# Shaping a nanobody against a DUF5666 domain protein

The surface this nanobody covers is a patch of β-strands and neighboring loops, together with part of a proline-rich tail, on a DUF5666 domain-containing protein from Limisphaerales. It offers valines and prolines for nonpolar contact, mixed with polar side chains and accessible backbone. All structures and binding effects here are computed, and none has been tested experimentally.

Target sequence: MAATAIMLGATMVQGAAAPSQNTVPPPAAKTSKRNPPFVGVVQKVDITKGTLTLNGKDGGRVFYVTSESRITKNGQPAKLTDAKVGEEAAGTFKDEDGKRYAVTLRLGPKPEPNPATK

Starting nanobody: QVQLQESGGGLVQPGGSLRLSCAASGSGVSILVMGWYRQAPGKQRELVAAILSGGTTSYADSVKGRFTISRDNAKNTVYLQMNSLKPEDTAVYYCTAVDEESGRLYWGQGTQVTVSS

Modelled complex:
């Protein structure tokens, strides 16, 4: 049986606390790279190219949205076709070969939390 | 900073009409996007309509053909004409604006629209 996938949970192995690196240089400096955030308002959606353009100088900031992008709207899974011009969008991206790829993408405003949950 | 002043909400019977207005003040700069969101009881805010400075508009599917957004660029004012109102349109309506230079999104205080017999 296929090794289940090698699992989705493969990341769990990374969670093994291999901490401390006794005499090793501090890895924190090398782990400072992370997916940078973005926020803005949708100016253009191009379904054919798979892009979302947010407000910004020089015609806006273009983000590529792929099948690997985790898209939400109102806290639920969504698609690029759910994006609307004029709506807030926020998320994280990675820069690859000079292009910005959305890693996470929230369409619309941040969902309102319920304070009663405390 | 941009300040948004909304007006025009109220109580109306099904099939009726209302016109919302929202003026942006406190800024001498261009407003890139103006729009309206709404939030019904127990629901998240959703975009109703938006209009860019160049005139491009966007509408929620649920309001297409019934609502019309327009703007007066000289007054930095956006309007929402709401026709053929339904009980499902009952919500607090929020004006929004994006300042072109700063890129910030601003929200009004909200105005209640109630569609009920």
């Amino acid at each position: 049986m296929a090794a289940t996938a090698i699992m989705l949970g493969a990341t769990m192995v990374q969670g093994a606390a291999a901490p401390s690196q006794n005499t090793v240089p501090p890895p924190a400096a090398k782990t400072s790279k992370r997916n940078p955030p973005f926020v803005g308002v949708v100016q253009k959606v191009d379904i054919t190219k798979g892009t979302l353009t947010l407000n910004g100088k020089d015609g806006g900031r273009v983000f590529y949205v792929t099948s690997e992008s985790r898209i939400t709207k109102n806290g639920q899974p969504a698609k690029l076709t759910d994006a609307k011009v004029g709506e807030e969008a926020a998320g994280t991206f990675k820069d690859e070969d000079g292009k910005r790829y959305a890693v996470t993408l929230r369409l619309g405003p941040k969902p309102e939390p319920n304070p009663a949950t405390k | 900073q941009v300040q948004l002043q909304e007006s025009g909400g109220g109580l109306v019977q099904p099939g009726g009409s209302l016109r919302l207005s929202c003026a942006a003040s406190g800024s001498g700069v261009s407003i890139l996007v103006m729009g309206w969101y709404r939030q019904a009881p127990g629901k998240q805010r959703e975009l109703v309509a938006a209009i860019l400075s160049g005139g491009t508009t966007s509408y929620a599917d649920s309001v297409k053909g019934r609502f019309t957004i327009s703007r007066d660029n000289a007054k930095n004012t956006v309007y929402l004409q709401m026709n053929s109102l339904k009980p499902e349109d009952t919500a607090v309506y929020y004006c929004t604006a994006v300042d072109e230079e700063s890129g910030r999104l601003y929200w009004g205080q909200g105005t209640q629209v109630t569609v009920s017999s």

Numbering runs sequentially along each chain, not by an antibody scheme. At the start, the binder's framework supplies much of the interface: Tyr37, Gln44 and Arg45 meet the target's tail at Pro109, Pro111 and Glu112, while Leu47 and Asp61 engage target Lys84. In the binder's loops, Leu52 and Ser58 meet target Val85, and Val98 rests against target Val41.

## Step 1: D99P

The binder's Asp99, in CDR3, has no persistent contact with the target. Proline here is predicted to improve binding, and the variant becomes the current lead.

Pro99 makes no lasting contact either, but binder Val33 now meets target Val41, and the backbone of binder Tyr59 hydrogen-bonds to target Lys84. The benefit is probably indirect, with proline restricting the loop's shape.

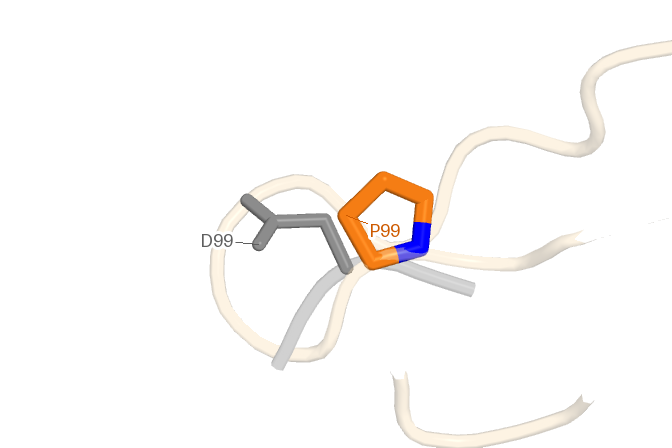
D99P, with the old side chain gray and the new one orange; target residues, blue in close-ups, are too distant to appear. Here and below, any dashes link polar atoms that lie close in one sampled model; a bond that most other predictions lack is treated as absent in the text.

## Step 2: L32I

In CDR1, binder Leu32 lies against target Asn55. Isoleucine ranks about level with it and is not kept. It only grazes target Gln43 and Asn55, suggesting that rearranging a hydrocarbon offers little to these polar neighbors.

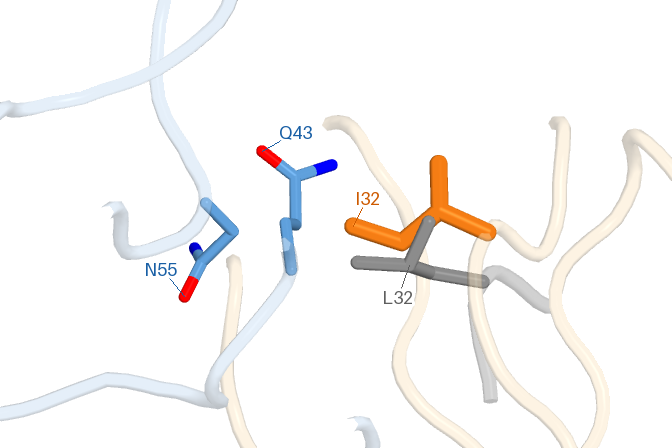
L32I beside target Gln43 and Asn55.

## Step 3: L32N

The same leucine, resting on target Asn55, now becomes asparagine. This substitution is predicted to be helpful and is carried forward.

Asn32 hydrogen-bonds to target Asn55, which also gains contact with binder Val98 and a bond from the Pro99 backbone. Binder Tyr37 bonds to the backbone of target Gly86, while binder Val33, Gln44 and Ala50 give up some packing. Giving the target's amide polar partners plausibly outweighs those losses.

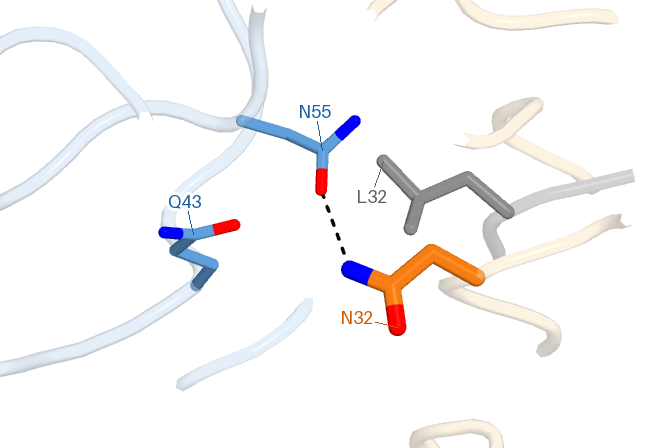
L32N with target Gln43 and Asn55.

## Step 4: E101D

Binder Glu101, in CDR3, sits against target Lys57. Shortening it to aspartate is predicted to be harmless but no help, so the current lead stands. Asp101 keeps both the contact and the negative charge, which may be why the two are interchangeable.

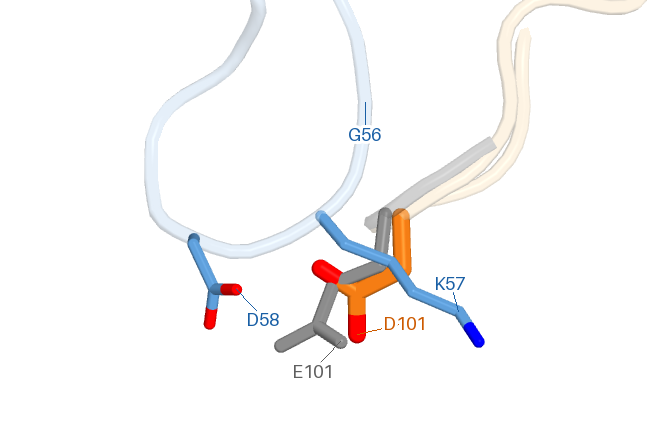
E101D near target Gly56, Lys57 and Asp58.

## Step 5: V33I/G103N

Binder Val33 in CDR1 lightly brushes target Asn55 and Gly86, and Gly103 in CDR3 skims target Gly40, Val41 and Asn55. The double substitution scores above the current lead and replaces it.

Ile33 settles against target Gln43 and Asn55, Asn103 remains in marginal contact, and binder Leu105 gains contact with target Glu88. Isoleucine's extra carbon may fill a gap, but the pair must share the credit.

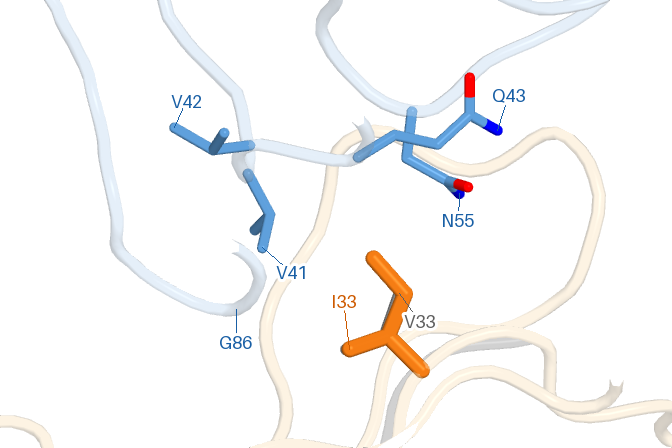
V33I among target Val41, Val42, Gln43, Asn55 and Gly86.

## Step 6: N32H/S58R

Binder Asn32 hydrogen-bonds to target Asn55, while Ser58 in CDR2 touches target Val85 and bonds to its backbone. Changing both is predicted to impair binding severely, and the pair is dropped.

The variant cannot be placed reliably on the target. Larger side chains could disrupt either hydrogen bond, but their effects cannot be separated.

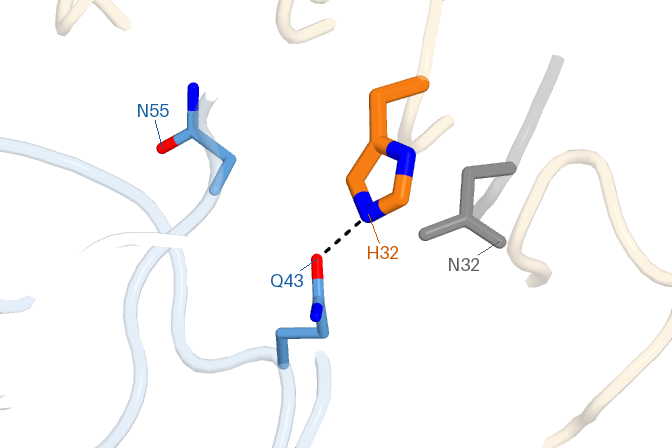
N32H with target Gln43 and Asn55.

## Step 7: E100S

Glu100 in the binder's CDR3 has no steady partner on the target. With serine, the ranking hardly moves, and glutamate stays.

The Ser100 backbone bonds to target Asn55, and binder Asn103 bonds to the backbone of target Val39. Extra hydrogen bonds in a model need not bring a net gain, perhaps because they replace bonds to water.

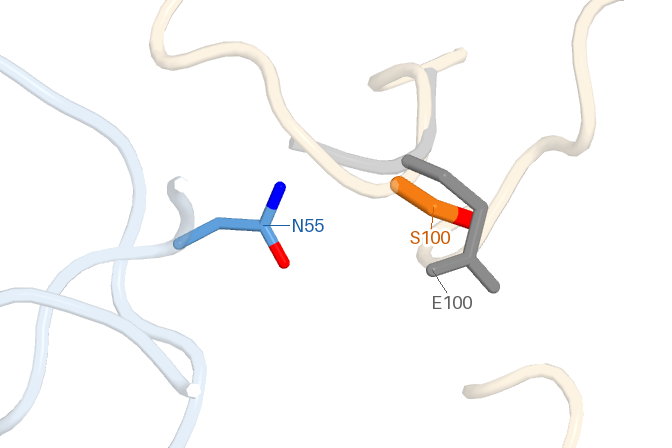
E100S next to target Asn55.

## Step 8: E101S

Binder Glu101, lying against target Lys57, is changed to serine. The variant ranks lower and is set aside.

Ser101 makes only glancing contact with target Gly56 and Lys57. Since aspartate is tolerated, the likely loss is a negative charge within reach of the lysine.

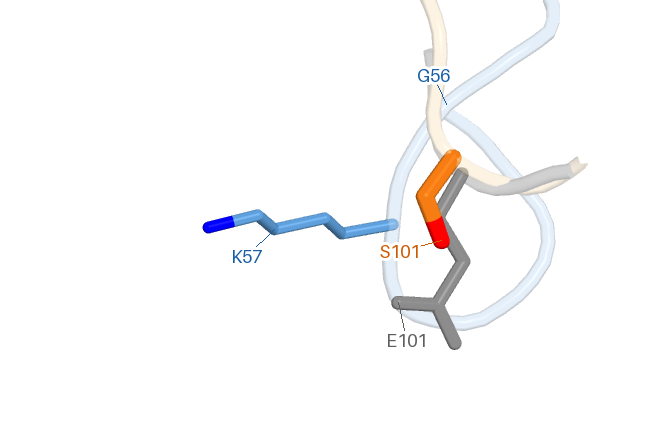
E101S beside target Gly56 and Lys57.

## Step 9: S58L/S102Y

Binder Ser58 bonds to the backbone of target Val85, and Ser102 in CDR3 uses its own backbone to bond to target Asn55. This pair scores far below the current lead and is discarded.

No dependable binding arrangement emerges. Both substitutions put bulk where a small residue sits close to the target, and either could be responsible.

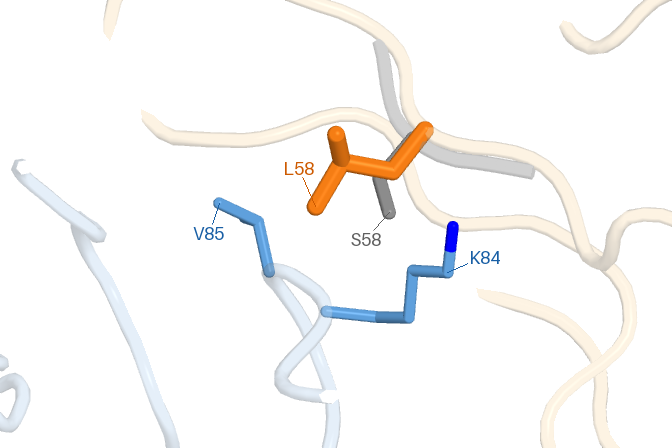
S58L, overlaid on the earlier design's pose, with target Lys84 and Val85.

## Step 10: N103L

Binder Asn103 skims target Val39, Gly40, Val41 and Asn55. Leucine leaves predicted binding essentially unchanged and is not adopted at this step. It extends to target Gly56 and Arg61 as well, but every contact stays faint, apparently too faint to matter.

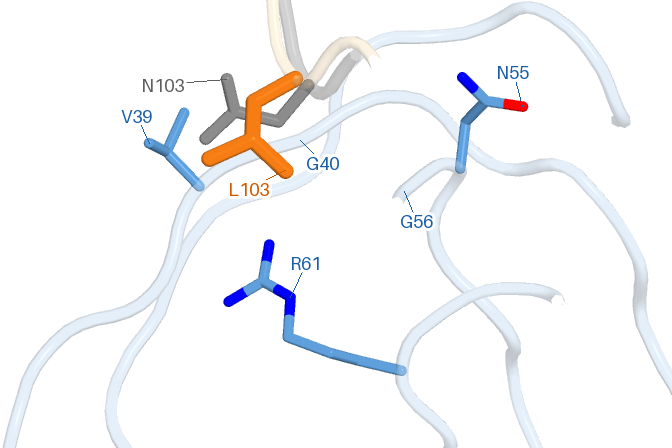
N103L among target Val39, Gly40, Asn55, Gly56 and Arg61.

## Step 11: S58F/V98N

Binder Ser58 holds the backbone of target Val85, while Val98 in CDR3 rests on target Val41 and Asn55. The variant scores about even with the current lead, which is retained.

Phe58 lies against target Val85 without the hydrogen bond, and Asn98 keeps only target Val41. Binder Asn32 and Tyr37 lose hydrogen bonds, but new packing forms against target Val39, Val41 and Asn74. These shifts may cancel. In this pairing, at least, position 58 accepts a large ring.

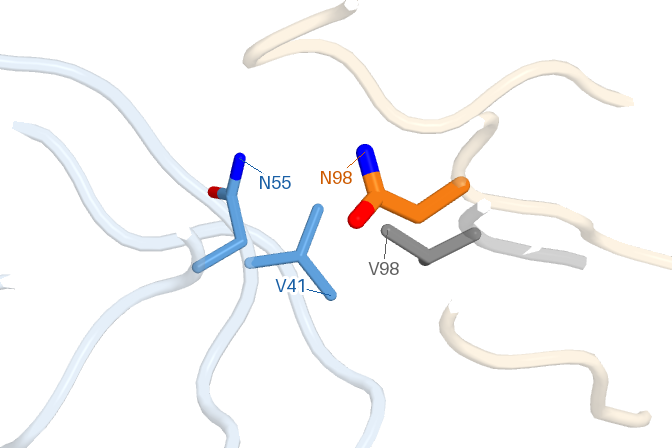
V98N with target Val41 and Asn55.

## Step 12: P99I

The backbone of binder Pro99 hydrogen-bonds to target Asn55. Isoleucine is predicted to diminish binding, so proline remains.

Ile99 scarcely reaches target Asn55, which also loses its contacts with binder Asn32 and Ile33, and binder Glu101 leaves target Lys57. New contacts with target Val39, Val41 and Arg61 do not compensate. Proline outranks both aspartate and isoleucine, consistent with a role in organizing the loop.

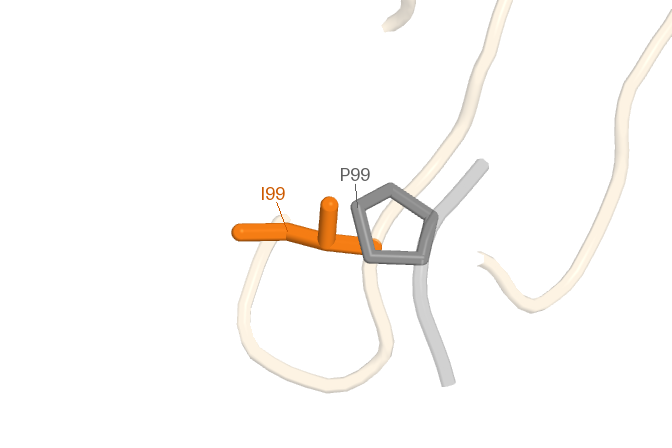
P99I, with no target residue near enough to draw.

## Step 13: A50S/V98T

Binder Ala50 in CDR2 just reaches target Val85 and Gly86, and binder Val98 contacts target Val41 and Asn55. Introducing hydroxyls at both is predicted to be harmless, without displacing the current lead.

Ser50 bonds to the backbone of target Val85, and Thr98, shaped like valine, preserves its contacts. However, binder Tyr37 loses its bonds to the backbone of target Gly86 and Glu88, so the result looks like an even trade.

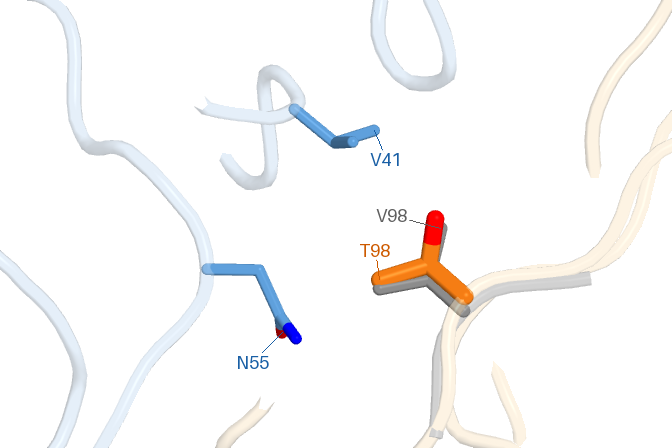
V98T against target Val41 and Asn55.

## Step 14: S58P/N103L

Binder Ser58 touches and hydrogen-bonds to target Val85, while binder Asn103 hovers over target Val39 to Val41 and Asn55. Together, the substitutions are predicted to boost binding, and both enter the current lead.

Pro58 keeps the packing against target Val85. Leu103 now leans on target Arg61 and bonds through its backbone to target Asn55. Binder Ile33 trades target Gln43 for Val41, binder Gln44 regains target Asn74, and binder Arg45 bonds to the backbone of target Lys110. The bonds from binder Asn32 to target Asn55 and binder Tyr37 to target Gly86 disappear.

Because N103L alone is neutral, the gain seems to need Pro58, either by itself or in cooperation with leucine. A stiffer backbone there might reseat the binder.

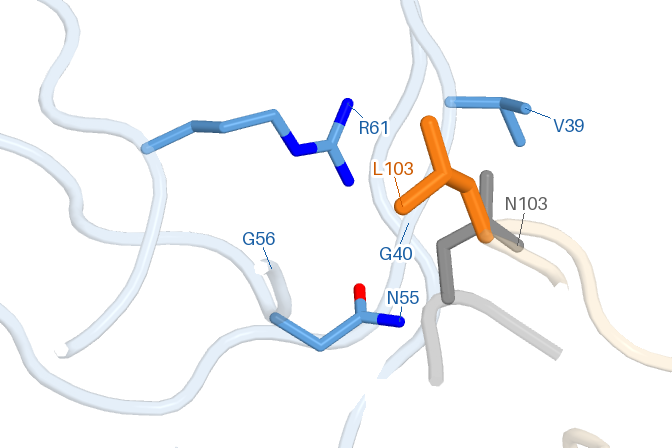
N103L in the double variant, with target Val39, Gly40, Asn55, Gly56 and Arg61.

## Step 15: P58L

Binder Pro58, nestled against target Val85, becomes leucine. The change is predicted to be very harmful and is rejected.

The model finds no trustworthy placement, as with the earlier variant carrying Leu58. Size alone is a poor explanation, given that phenylalanine is tolerated in step 11. Leucine's branched shape may fit badly, but there are no contacts to confirm this.

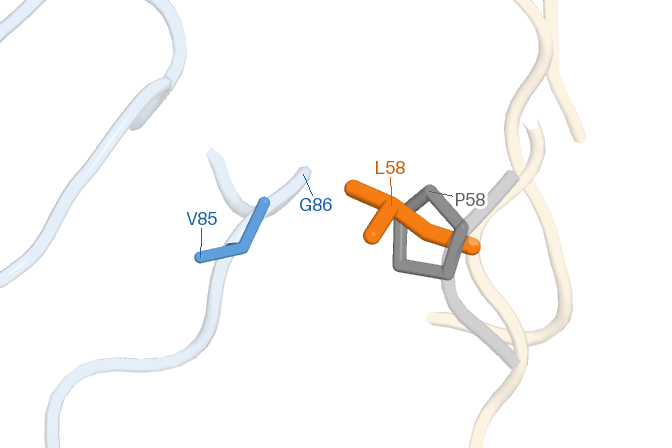
P58L, superimposed on the earlier design's pose, with target Val85 and Gly86.

## Step 16: S53G

Ser53 in the binder's CDR2 grazes target Gln43. Glycine ranks neither clearly higher nor lower, and serine is kept. Gly53 has no stable contact, and binder Leu103 loses its bond to target Asn55, suggesting that neither interaction is decisive alone.

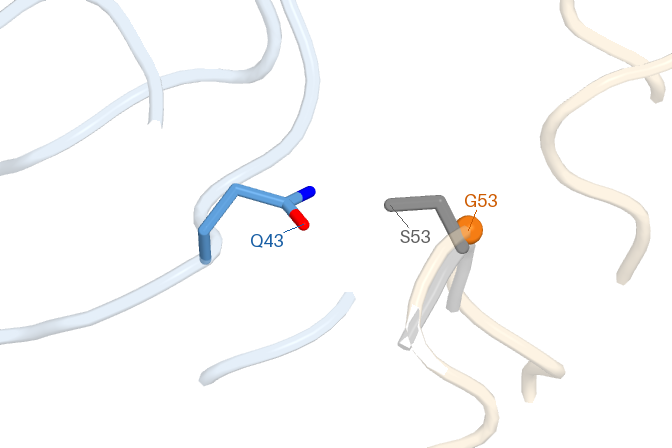
S53G near target Gln43.

## Step 17: A50T/L52E

In CDR2, binder Ala50 brushes target Gly86 and binder Leu52 rests on target Gln43. The pair ranks far lower and is not carried forward.

Thr50 presses against target Gly86, while Glu52 retains little contact with target Gln43. Binder Ile33 and Leu103 lose interactions with target Asn55, though Ser102 gains one, and binder Arg104 leaves target Val39. Crowding at position 50, a charge replacing nonpolar packing at 52, or both could explain the drop.

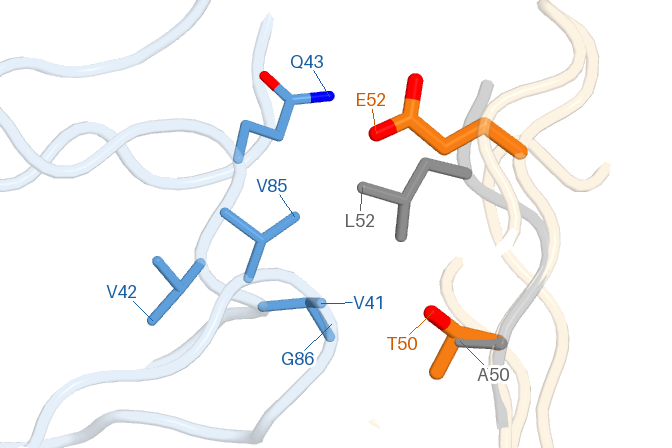
A50T/L52E with target Val41, Val42, Gln43, Val85 and Gly86.

## Step 18: A50L/L103Y

Binder Ala50 sits just within reach of target Gly86, and binder Leu103 engages target Asn55 and Arg61. Enlarging both is predicted to diminish binding sharply, leaving the current lead in place.

Leu50 meets target Gly86, and Tyr103 keeps leucine's contacts while adding target Gly56. Elsewhere, binder Gln44, Arg45 and Leu52 lose their holds on target Asn74, Lys110 and Gln43, respectively. The added bulk may shift the whole binder, though neither substitution can be singled out.

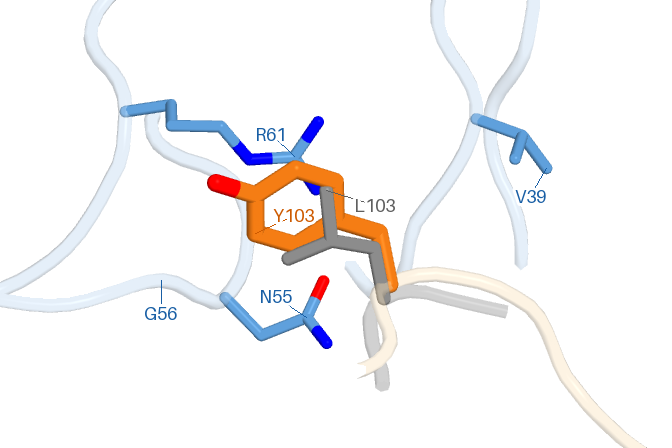
L103Y among target Val39, Asn55, Gly56 and Arg61.

## Step 19: I33E/L52I

Binder Ile33 lies across target Val41 and Asn55, and binder Leu52 meets target Gln43. This variant scores far below the current lead and is dropped.

Its position on the target is too uncertain to read contacts from. Burying glutamate against a valine would plausibly be costly, but altered branching at position 52 may contribute too.

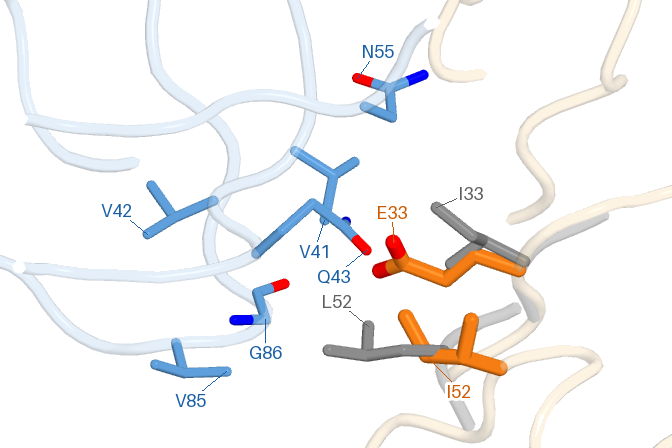
I33E/L52I, overlaid on the earlier design's pose, with target Val41, Val42, Gln43, Asn55, Val85 and Gly86.

## The resulting design and what the target favors

The best design is the one from step 14, L32N/V33I/S58P/D99P/G103L relative to the start. It ranks far higher than the starting nanobody, and its interface is modeled with confidence.

Final sequence: QVQLQESGGGLVQPGGSLRLSCAASGSGVSINIMGWYRQAPGKQRELVAAILSGGTTPYADSVKGRFTISRDNAKNTVYLQMNSLKPEDTAVYYCTAVPEESLRLYWGQGTQVTVSS

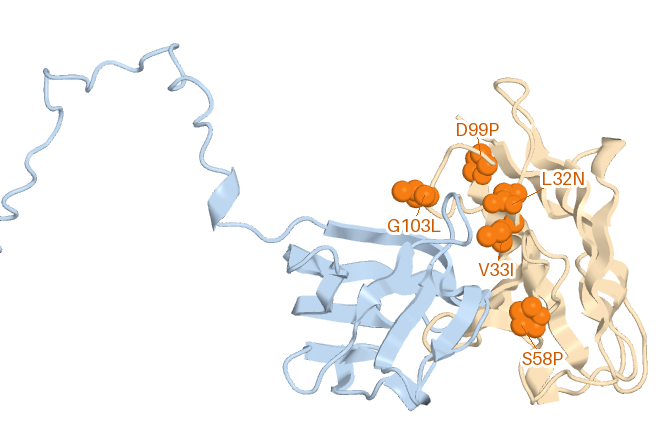
The whole final complex, with the target pale blue, the binder pale orange and side chains that differ from the start as orange spheres.

The predictions favor a binder whose framework holds the target's tail. Binder Tyr37, Arg45 and Trp107 lie against target Pro109, while binder Gln39 and Gln44 hydrogen-bond to target Glu112. Binder Leu47 covers target Gly86 and Glu87. These positions are never varied, so their importance is inferred from the structure.

On the strands, the predictions favor medium-sized nonpolar side chains: binder Ile33 and Leu105 on target Val41, Leu52 on target Gln43, and Leu103 on target Arg61. Proline is favored at binder position 99, probably for loop shape, and at 58, against target Val85, when paired with Leu103. Binder position 101 prefers an acid to serine near target Lys57. Asparagine is favored at binder position 32 when introduced, although its bond to target Asn55 does not persist.

The clearest substitutions to avoid in the binder are leucine at 58, isoleucine at 99 and serine at 101. Charge at 33, 52 or 58 and anything larger than serine at 50 are also suspect, though that evidence comes only from paired changes. Overall, the predictions favor side chains that fit locally while leaving the rest of the interface seated.